The binder covers two β-strand segments of its target, one at the start of the chain and one near the middle, along with neighboring loops and parts of helices. The target is a DUF3775 domain-containing protein from Pseudomonadota, possibly just one domain of it, and the binder is an 84-residue miniprotein. All structures and binding effects here are computed, and none is measured.

Target sequence: MAAVTHVCTIEHVAKMLDEDLEMLEAIAENDDNLSYGAIISIYTGSEEGITALTNDGIGELKDMLHDARRSPDAWHSFLKDFVADPDIIARVKENGPR

Starting binder: DDNTLIIYDADGKEIARAEAKSPIPLPALVEANDGAKYLIQDIKPDQKLKVRLDKKTGYFYFTYDDKTIYKIDPDGNEEIIKEN

In silico complex, binder last:
């Protein structure tokens, strides 16, 4: 049986999961948040790469977000610890709890 | 033994794929459906990867730490061109 690795740009992942793109980008920047091998960089010609996730990374992210949303206290702690950037946190909170 | 890597754009459309008889090692060059070449890397988020494409030659140059500079040609051959 052939093994298939799906590599989805983080923009696609944000649409797939109905999540804030900049929030996901902040989560992906910290090496403690996702397992090694979850993140792929794609370079198309500019110095800035496109951040992408493997199918395993997407699953890990989904589980993380599901767990964080189990209560308002968990969600606030998650945003503080995993996103940290107050401008992103403020925008995510303006869009309402999920 | 067959291994496939598929890349999807922001709209979820397949834009590139690579197929091999064995696991595809990274870094890898993958040809997009429009003929462009993409350099694909598995990096930790805390690594400072810098990448440049020389559009005249098709060579990618990359470094993880500003010390060691790697070059990969359009056929996927990698070499080190600088060490600090």

At the outset, binder strand 1 pairs backbone to backbone with target residues Ala3 to Thr9, and strand 4 pairs with target Ser41 and Tyr43. Each trial makes one or more swaps in the baseline, the best design so far, and is compared with it. Residues belong to the binder unless marked as the target's.

Trial 1 swaps Ile43 to Lys, Leu53 to Lys and Phe60 to Trp. The old residues rest against target Ser41, Gly45 and Tyr43, respectively. The calculation has no real preference, and the baseline stays. Lys43 meets target Asp31 and forms a backbone hydrogen bond with target Ile39, Trp60 spreads over target Tyr43 to Gly45, and Lys53 only grazes target Gly45. Gains and losses may cancel.

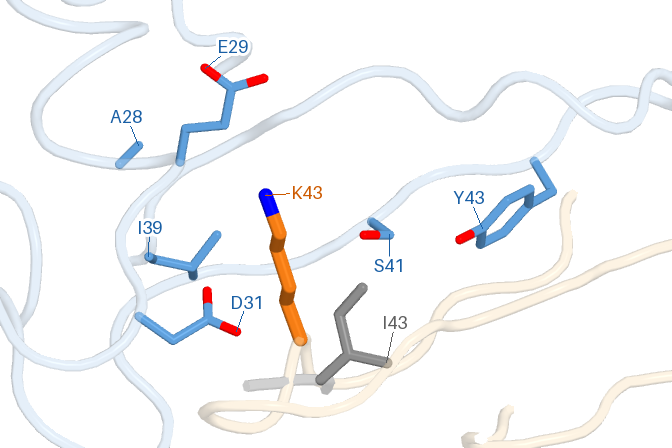
Ile43 to Lys near target Asp31, Ile39 and Ser41, with the old side chain gray, the new one orange and target residues blue. These views use one predicted model apiece and draw its polar contacts as dashes; the description keeps to bonds found in a majority of the models.

Trial 2 combines Asp11 to Lys, Val51 to Trp and Phe60 to Tyr. Loop residue Asp11 forms a salt bridge with target Lys15, while the other two lie against target Tyr43. The set is strongly disfavored by the calculation and dropped. No reliable binding arrangement emerges. Repulsion from target Lys15 and crowding around target Tyr43 are both plausible causes.

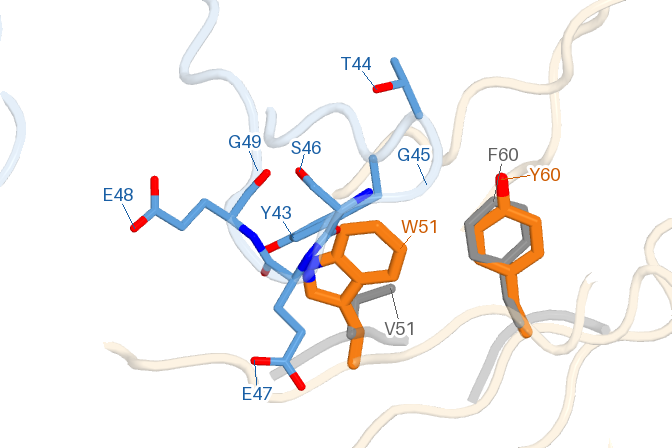
Val51 to Trp and Phe60 to Tyr, overlaid on the earlier pose beside target Tyr43, Thr44 and Gly45.

Trial 3 changes Gln41 to Met in strand 4, where the backbone hydrogen-bonds to target Ser41. The calculation favors the swap, and it enters the baseline. Met41 keeps that bond and adds side-chain contact with target Tyr43, though Ile43 eases off target Ser41. A flexible, nonpolar side chain probably suits the aromatic ring better than an amide does.

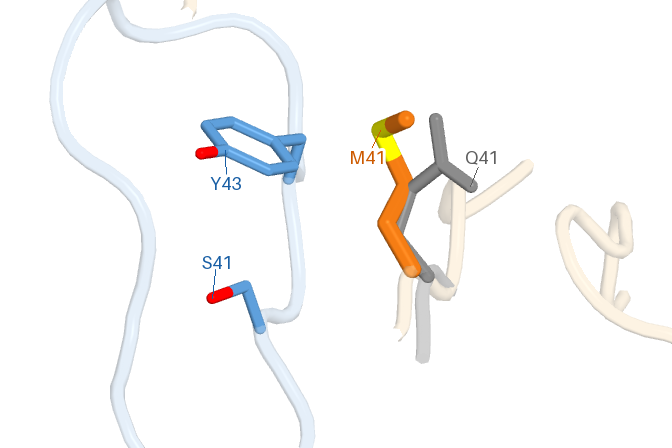
Gln41 to Met with target Ser41 and Tyr43.

In trial 4 the swap is Tyr38 to Asn, at a strand 4 position that leans on target Ile42 and Thr44. This is disfavored, so Tyr38 stays. Asn38 makes no lasting contact, the binder shifts, and the backbone bonds from Leu39 to target Tyr43 and from Thr4 to target Ala3 disappear, although some new contacts form elsewhere. The large ring likely helps keep the paired strands seated.

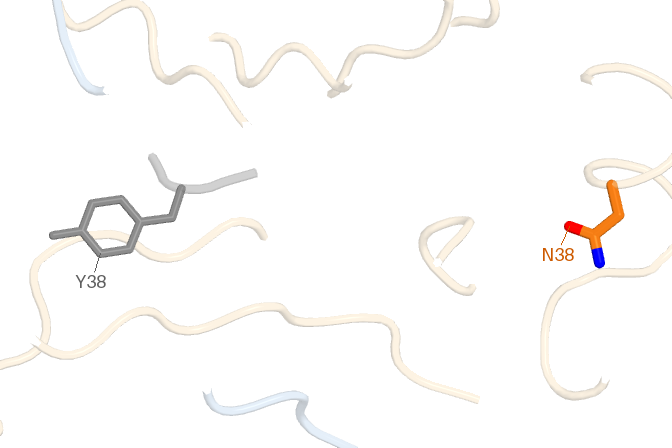
Tyr38 to Asn, with the old binder overlaid on the new pose and no target residue near enough to draw.

Trial 5 swaps Gly12 to Phe, Asp42 to Asn and Pro45 to Val. All start with only light contacts: Gly12 with target His12, Asp42 with target Tyr36, Gly37, Ile39 and Ile40, and Pro45 with target Glu29 and Asp31. The calculation strongly disfavors the trio, which is discarded. The binder cannot be placed with confidence. Replacing glycine and proline may disturb their loops, but no single swap can be blamed.

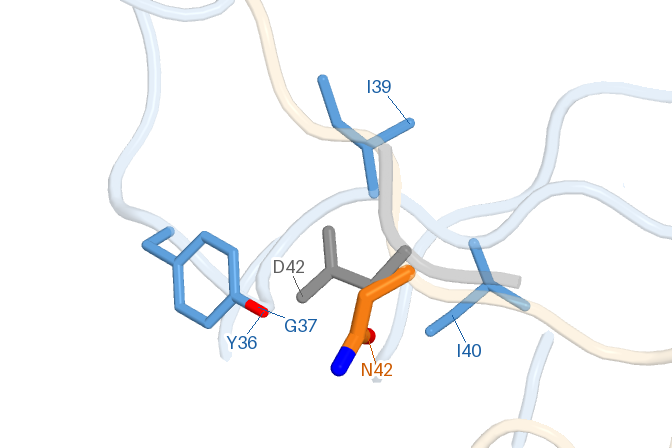
Asp42 to Asn near target Tyr36, Gly37, Ile39 and Ile40.

Trial 6 pairs Asp11 to Trp with Leu49 to Tyr, replacing the salt-bridge partner of target Lys15 and a loop residue that rests on target Tyr43. The pair is disfavored and set aside. Trp11 lies against the lysine but cannot balance its charge, Tyr49 only brushes target Tyr43, and Thr4 loses its backbone bonds to the target. Either swap could account for the decline.

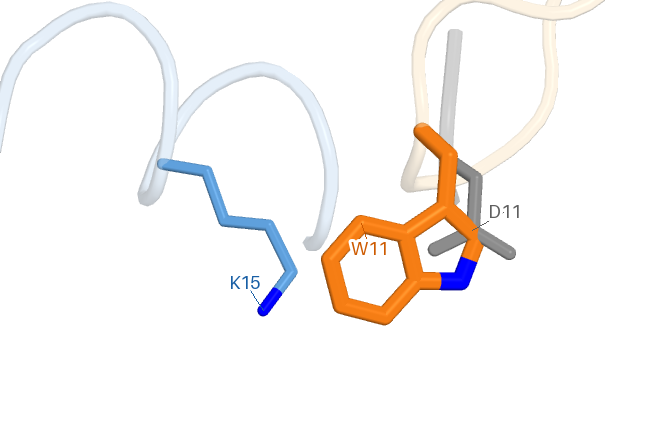
Asp11 to Trp beside target Lys15.

Trial 7 makes the swaps Asp1 to Pro, Tyr8 to Leu and Tyr38 to Arg. Asp1 has no regular partner, and Tyr38 touches target Ile42 and Thr44. Tyr8 hydrogen-bonds to target His6, lies against it and target Cys8, and pairs its backbone with target Val7 and Thr9. The variant is heavily disfavored, leaving the baseline unchanged. The model finds no dependable pose, perhaps because both pairing strands lose an aromatic contact at once.

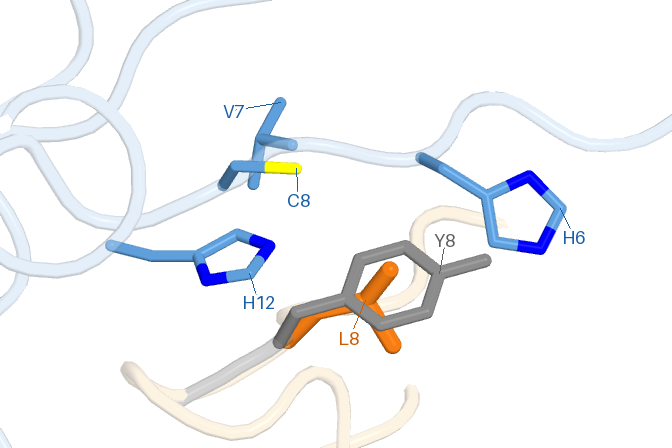
Tyr8 to Leu near target His6, Val7, Cys8 and His12.

Trial 8 swaps Asp11 to Arg alone, again at the salt bridge with target Lys15. The calculation disfavors it, and Asp11 is kept. Arg11 loses the bridge and merely skims target His12. This isolated swap suggests that the negative charge matters, which also fits the Lys and Trp variants.

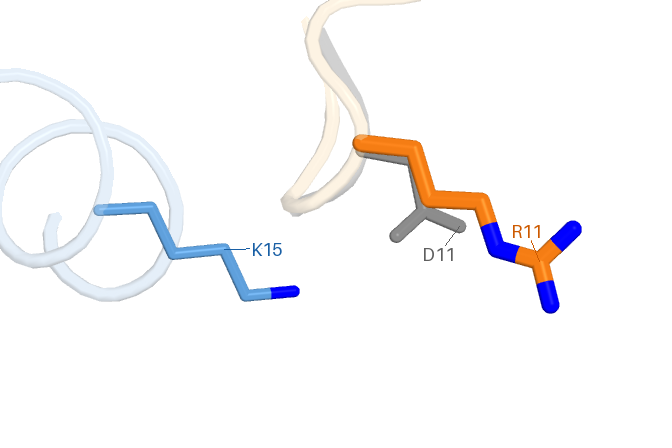
Asp11 to Arg beside target Lys15.

Trial 9 changes Gly12 to Trp and Lys37 to Glu, two residues at the fringe of target His12 and Tyr43, respectively. Together they are strongly disfavored and are not kept. No trustworthy complex is predicted, which such faint original contacts do not explain. The loop may need glycine, or the acidic target may repel the added negative charge.

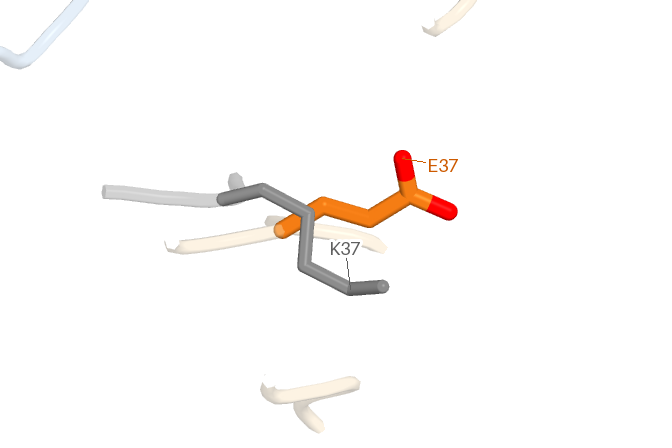
Lys37 to Glu, overlaid on the earlier pose with no target residue near enough to draw.

Trial 10 swaps Tyr8 to Gln and Pro45 to Lys. Tyr8 engages target His6 through Thr9, while Pro45 sits loosely by target Glu29 and Asp31. The calculation comes down strongly against the pair, and the baseline holds. Both new residues make only glancing contacts, and strand 1 loses backbone bonds at positions 4, 6 and 8. The tyrosine may brace that strand, although losing the proline could also contribute.

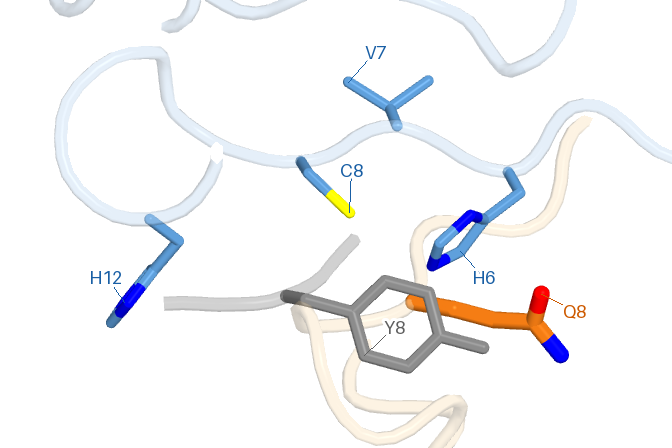
Tyr8 to Gln near target His6, Val7, Cys8 and His12.

Trial 11 takes Ile6 to Phe in strand 1, where the side chain meets target Val4 and the backbone pairs with target Thr5 and Val7. The swap is disfavored, so Ile6 remains. Phe6 keeps the backbone bonds but turns to target His6, while Thr4 loses its pairing and Leu5 leaves target Val7. The compact, β-branched isoleucine seems to fit this strand better.

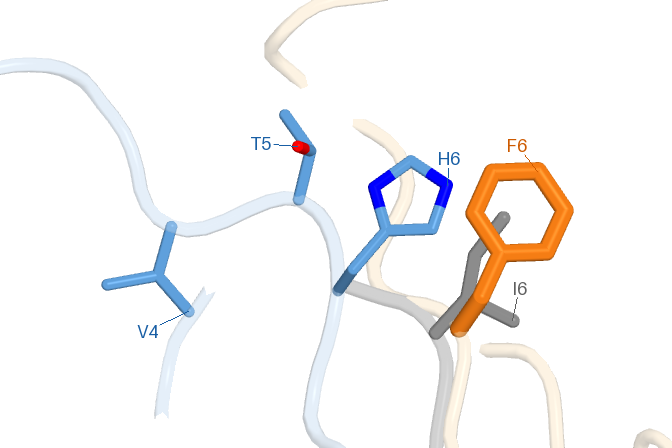
Ile6 to Phe with target Val4, Thr5 and His6.

Trial 12 swaps Lys44 to Arg, in a loop that lies against target Tyr36. The calculation is essentially indifferent, and Lys44 stays. Arg44 makes the same contact, and Asp42 gains a hydrogen bond to that tyrosine without evident benefit. Either long, basic side chain appears to serve.

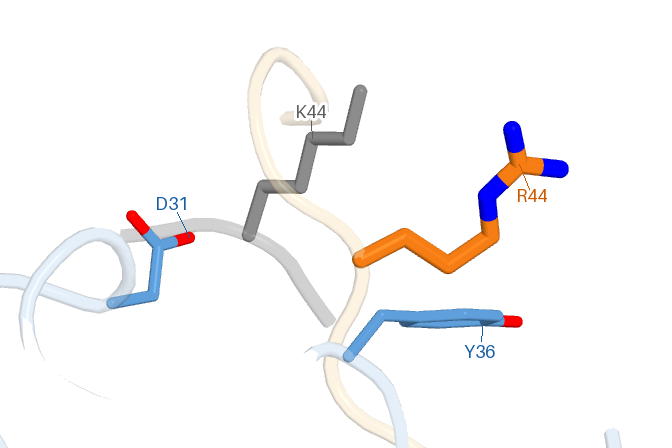
Lys44 to Arg near target Asp31 and Tyr36.

Trial 13 combines Asn3 to Asp with Gly12 to Glu; the old residues lightly touch target Ala3 and His12, respectively. This pair is strongly disfavored and left behind. Neither new residue holds a contact, and Thr4 loses its backbone bond to target Ala3. Extra negative charge or an altered loop could be responsible.

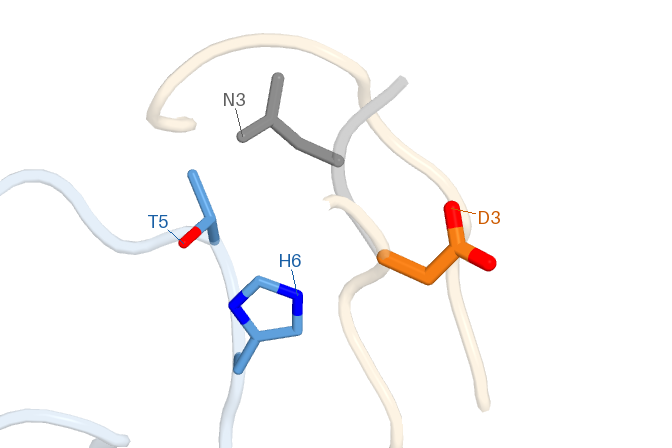
Asn3 to Asp near target Thr5 and His6, with the old binder overlaid on the new pose.

Trial 14 swaps Asn3 to His, Asp42 to Ile and Ile43 to Lys. Asn3 grazes target Ala3, Asp42 the target's Tyr36 to Ile40 stretch, and Ile43 target Asp31 and Ser41. The set is favored by the calculation and becomes the baseline. His3 remains peripheral, but Ile42 settles against target Tyr36 and Gly37, and Lys43 contacts target Ile39 and bonds to its backbone. Ala10 also gains a backbone hydrogen bond to target Lys15. Replacing a charge beside nonpolar residues and extending the strand pairing may both help, though no swap is isolated.

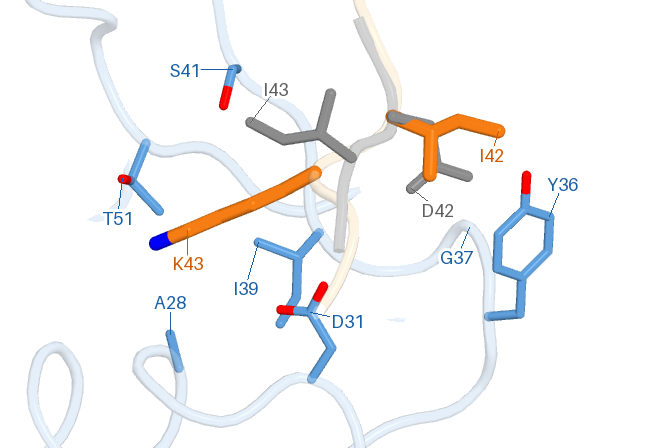
Asp42 to Ile and Ile43 to Lys with target Tyr36, Gly37, Ile39 and Thr51.

Trial 15 changes Ile6 to Leu, Ile7 to Phe and Gly12 to Ala. Ile6 rests on target Val4 within the paired strand, Ile7 brushes target Val7 and Ile42, and Gly12 brushes target His12. The calculation disfavors this by a wide margin, and all three revert. Leu6 and Phe7 actually add contacts and Ala12 stays marginal, while Ala10 loses its backbone hydrogen bond to target Thr9. The contacts hardly explain so large a drop; strain in the glycine loop or the loss of strand-favoring isoleucines might.

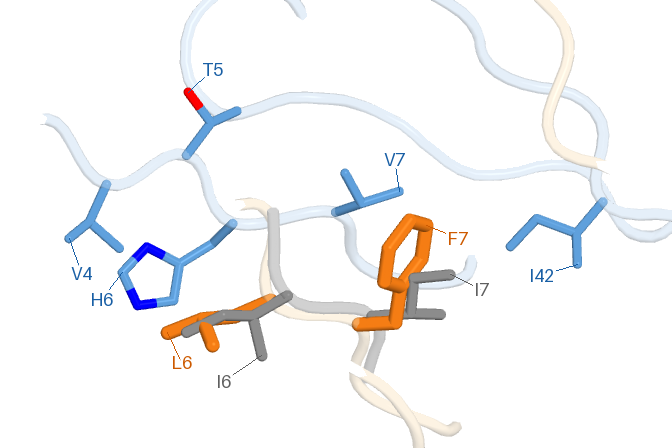
Ile6 to Leu and Ile7 to Phe with target Val4, His6, Val7 and Ile42.

Trial 16 swaps Asp1 to Ser and Val30 to Ala. In this baseline Asp1 hydrogen-bonds to the backbone of target Met1, while Val30, in strand 3, has no consistent target contact. The calculation favors the pair, and both are kept. Ser1 only skims target Ala2, and Ala30 stays off the interface. Ile7 now lies against target Ile42 as Tyr38 and Ile40 leave it, and Thr4 loses contact with target Val4. These shifts give no clear reason for the gain.

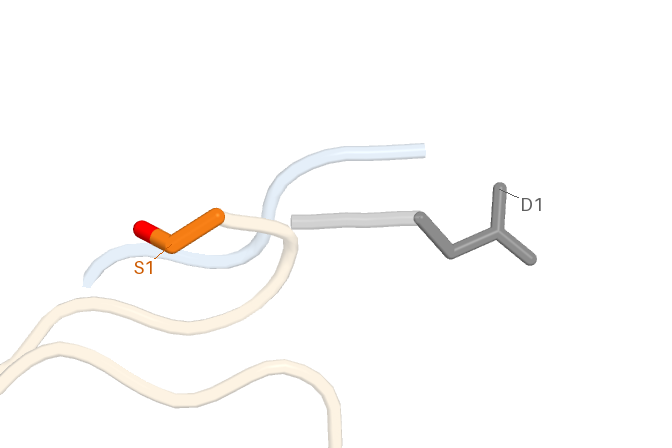
Asp1 to Ser, with the old binder overlaid on the new pose and no target residue near enough to draw.

That variant is the best design overall, carrying Ser1, His3, Ala30, Met41, Ile42 and Lys43. The calculation strongly favors it over the start and models its interface with confidence.

Final binder: SDHTLIIYDADGKEIARAEAKSPIPLPALAEANDGAKYLIMIKKPDQKLKVRLDKKTGYFYFTYDDKTIYKIDPDGNEEIIKEN

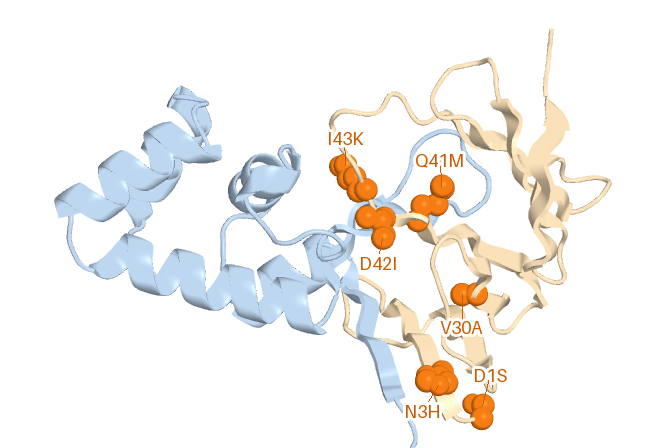
The final complex, with the target pale blue, the binder pale orange and side chains that differ from the start as orange spheres.

Against this target, the predictions favor a binder that pairs with both strand edges, through positions 2, 4, 6 and 8 on one side and 39, 41 and 43 on the other. Single swaps support isoleucine at 6, an acid at 11 facing target Lys15, tyrosine at 38 and methionine at 41. Met41 joins Leu49, Val51 and Phe60 in a nonpolar cluster around target Tyr43. Position 44 accepts lysine or arginine against target Tyr36. Evidence from combined swaps also points to tyrosine at 8 beside target His6, isoleucine at 42 by target Tyr36, and lysine at 43, which ends up touching target Ile39 and Ile40 and hydrogen-bonding to target Thr51.

The predictions argue against a positive charge at 11, a bulky ring at 6 and a small polar residue at 38. Gly12 and Pro45 are also safest left alone: every variant replacing either is strongly disfavored, although always alongside other swaps.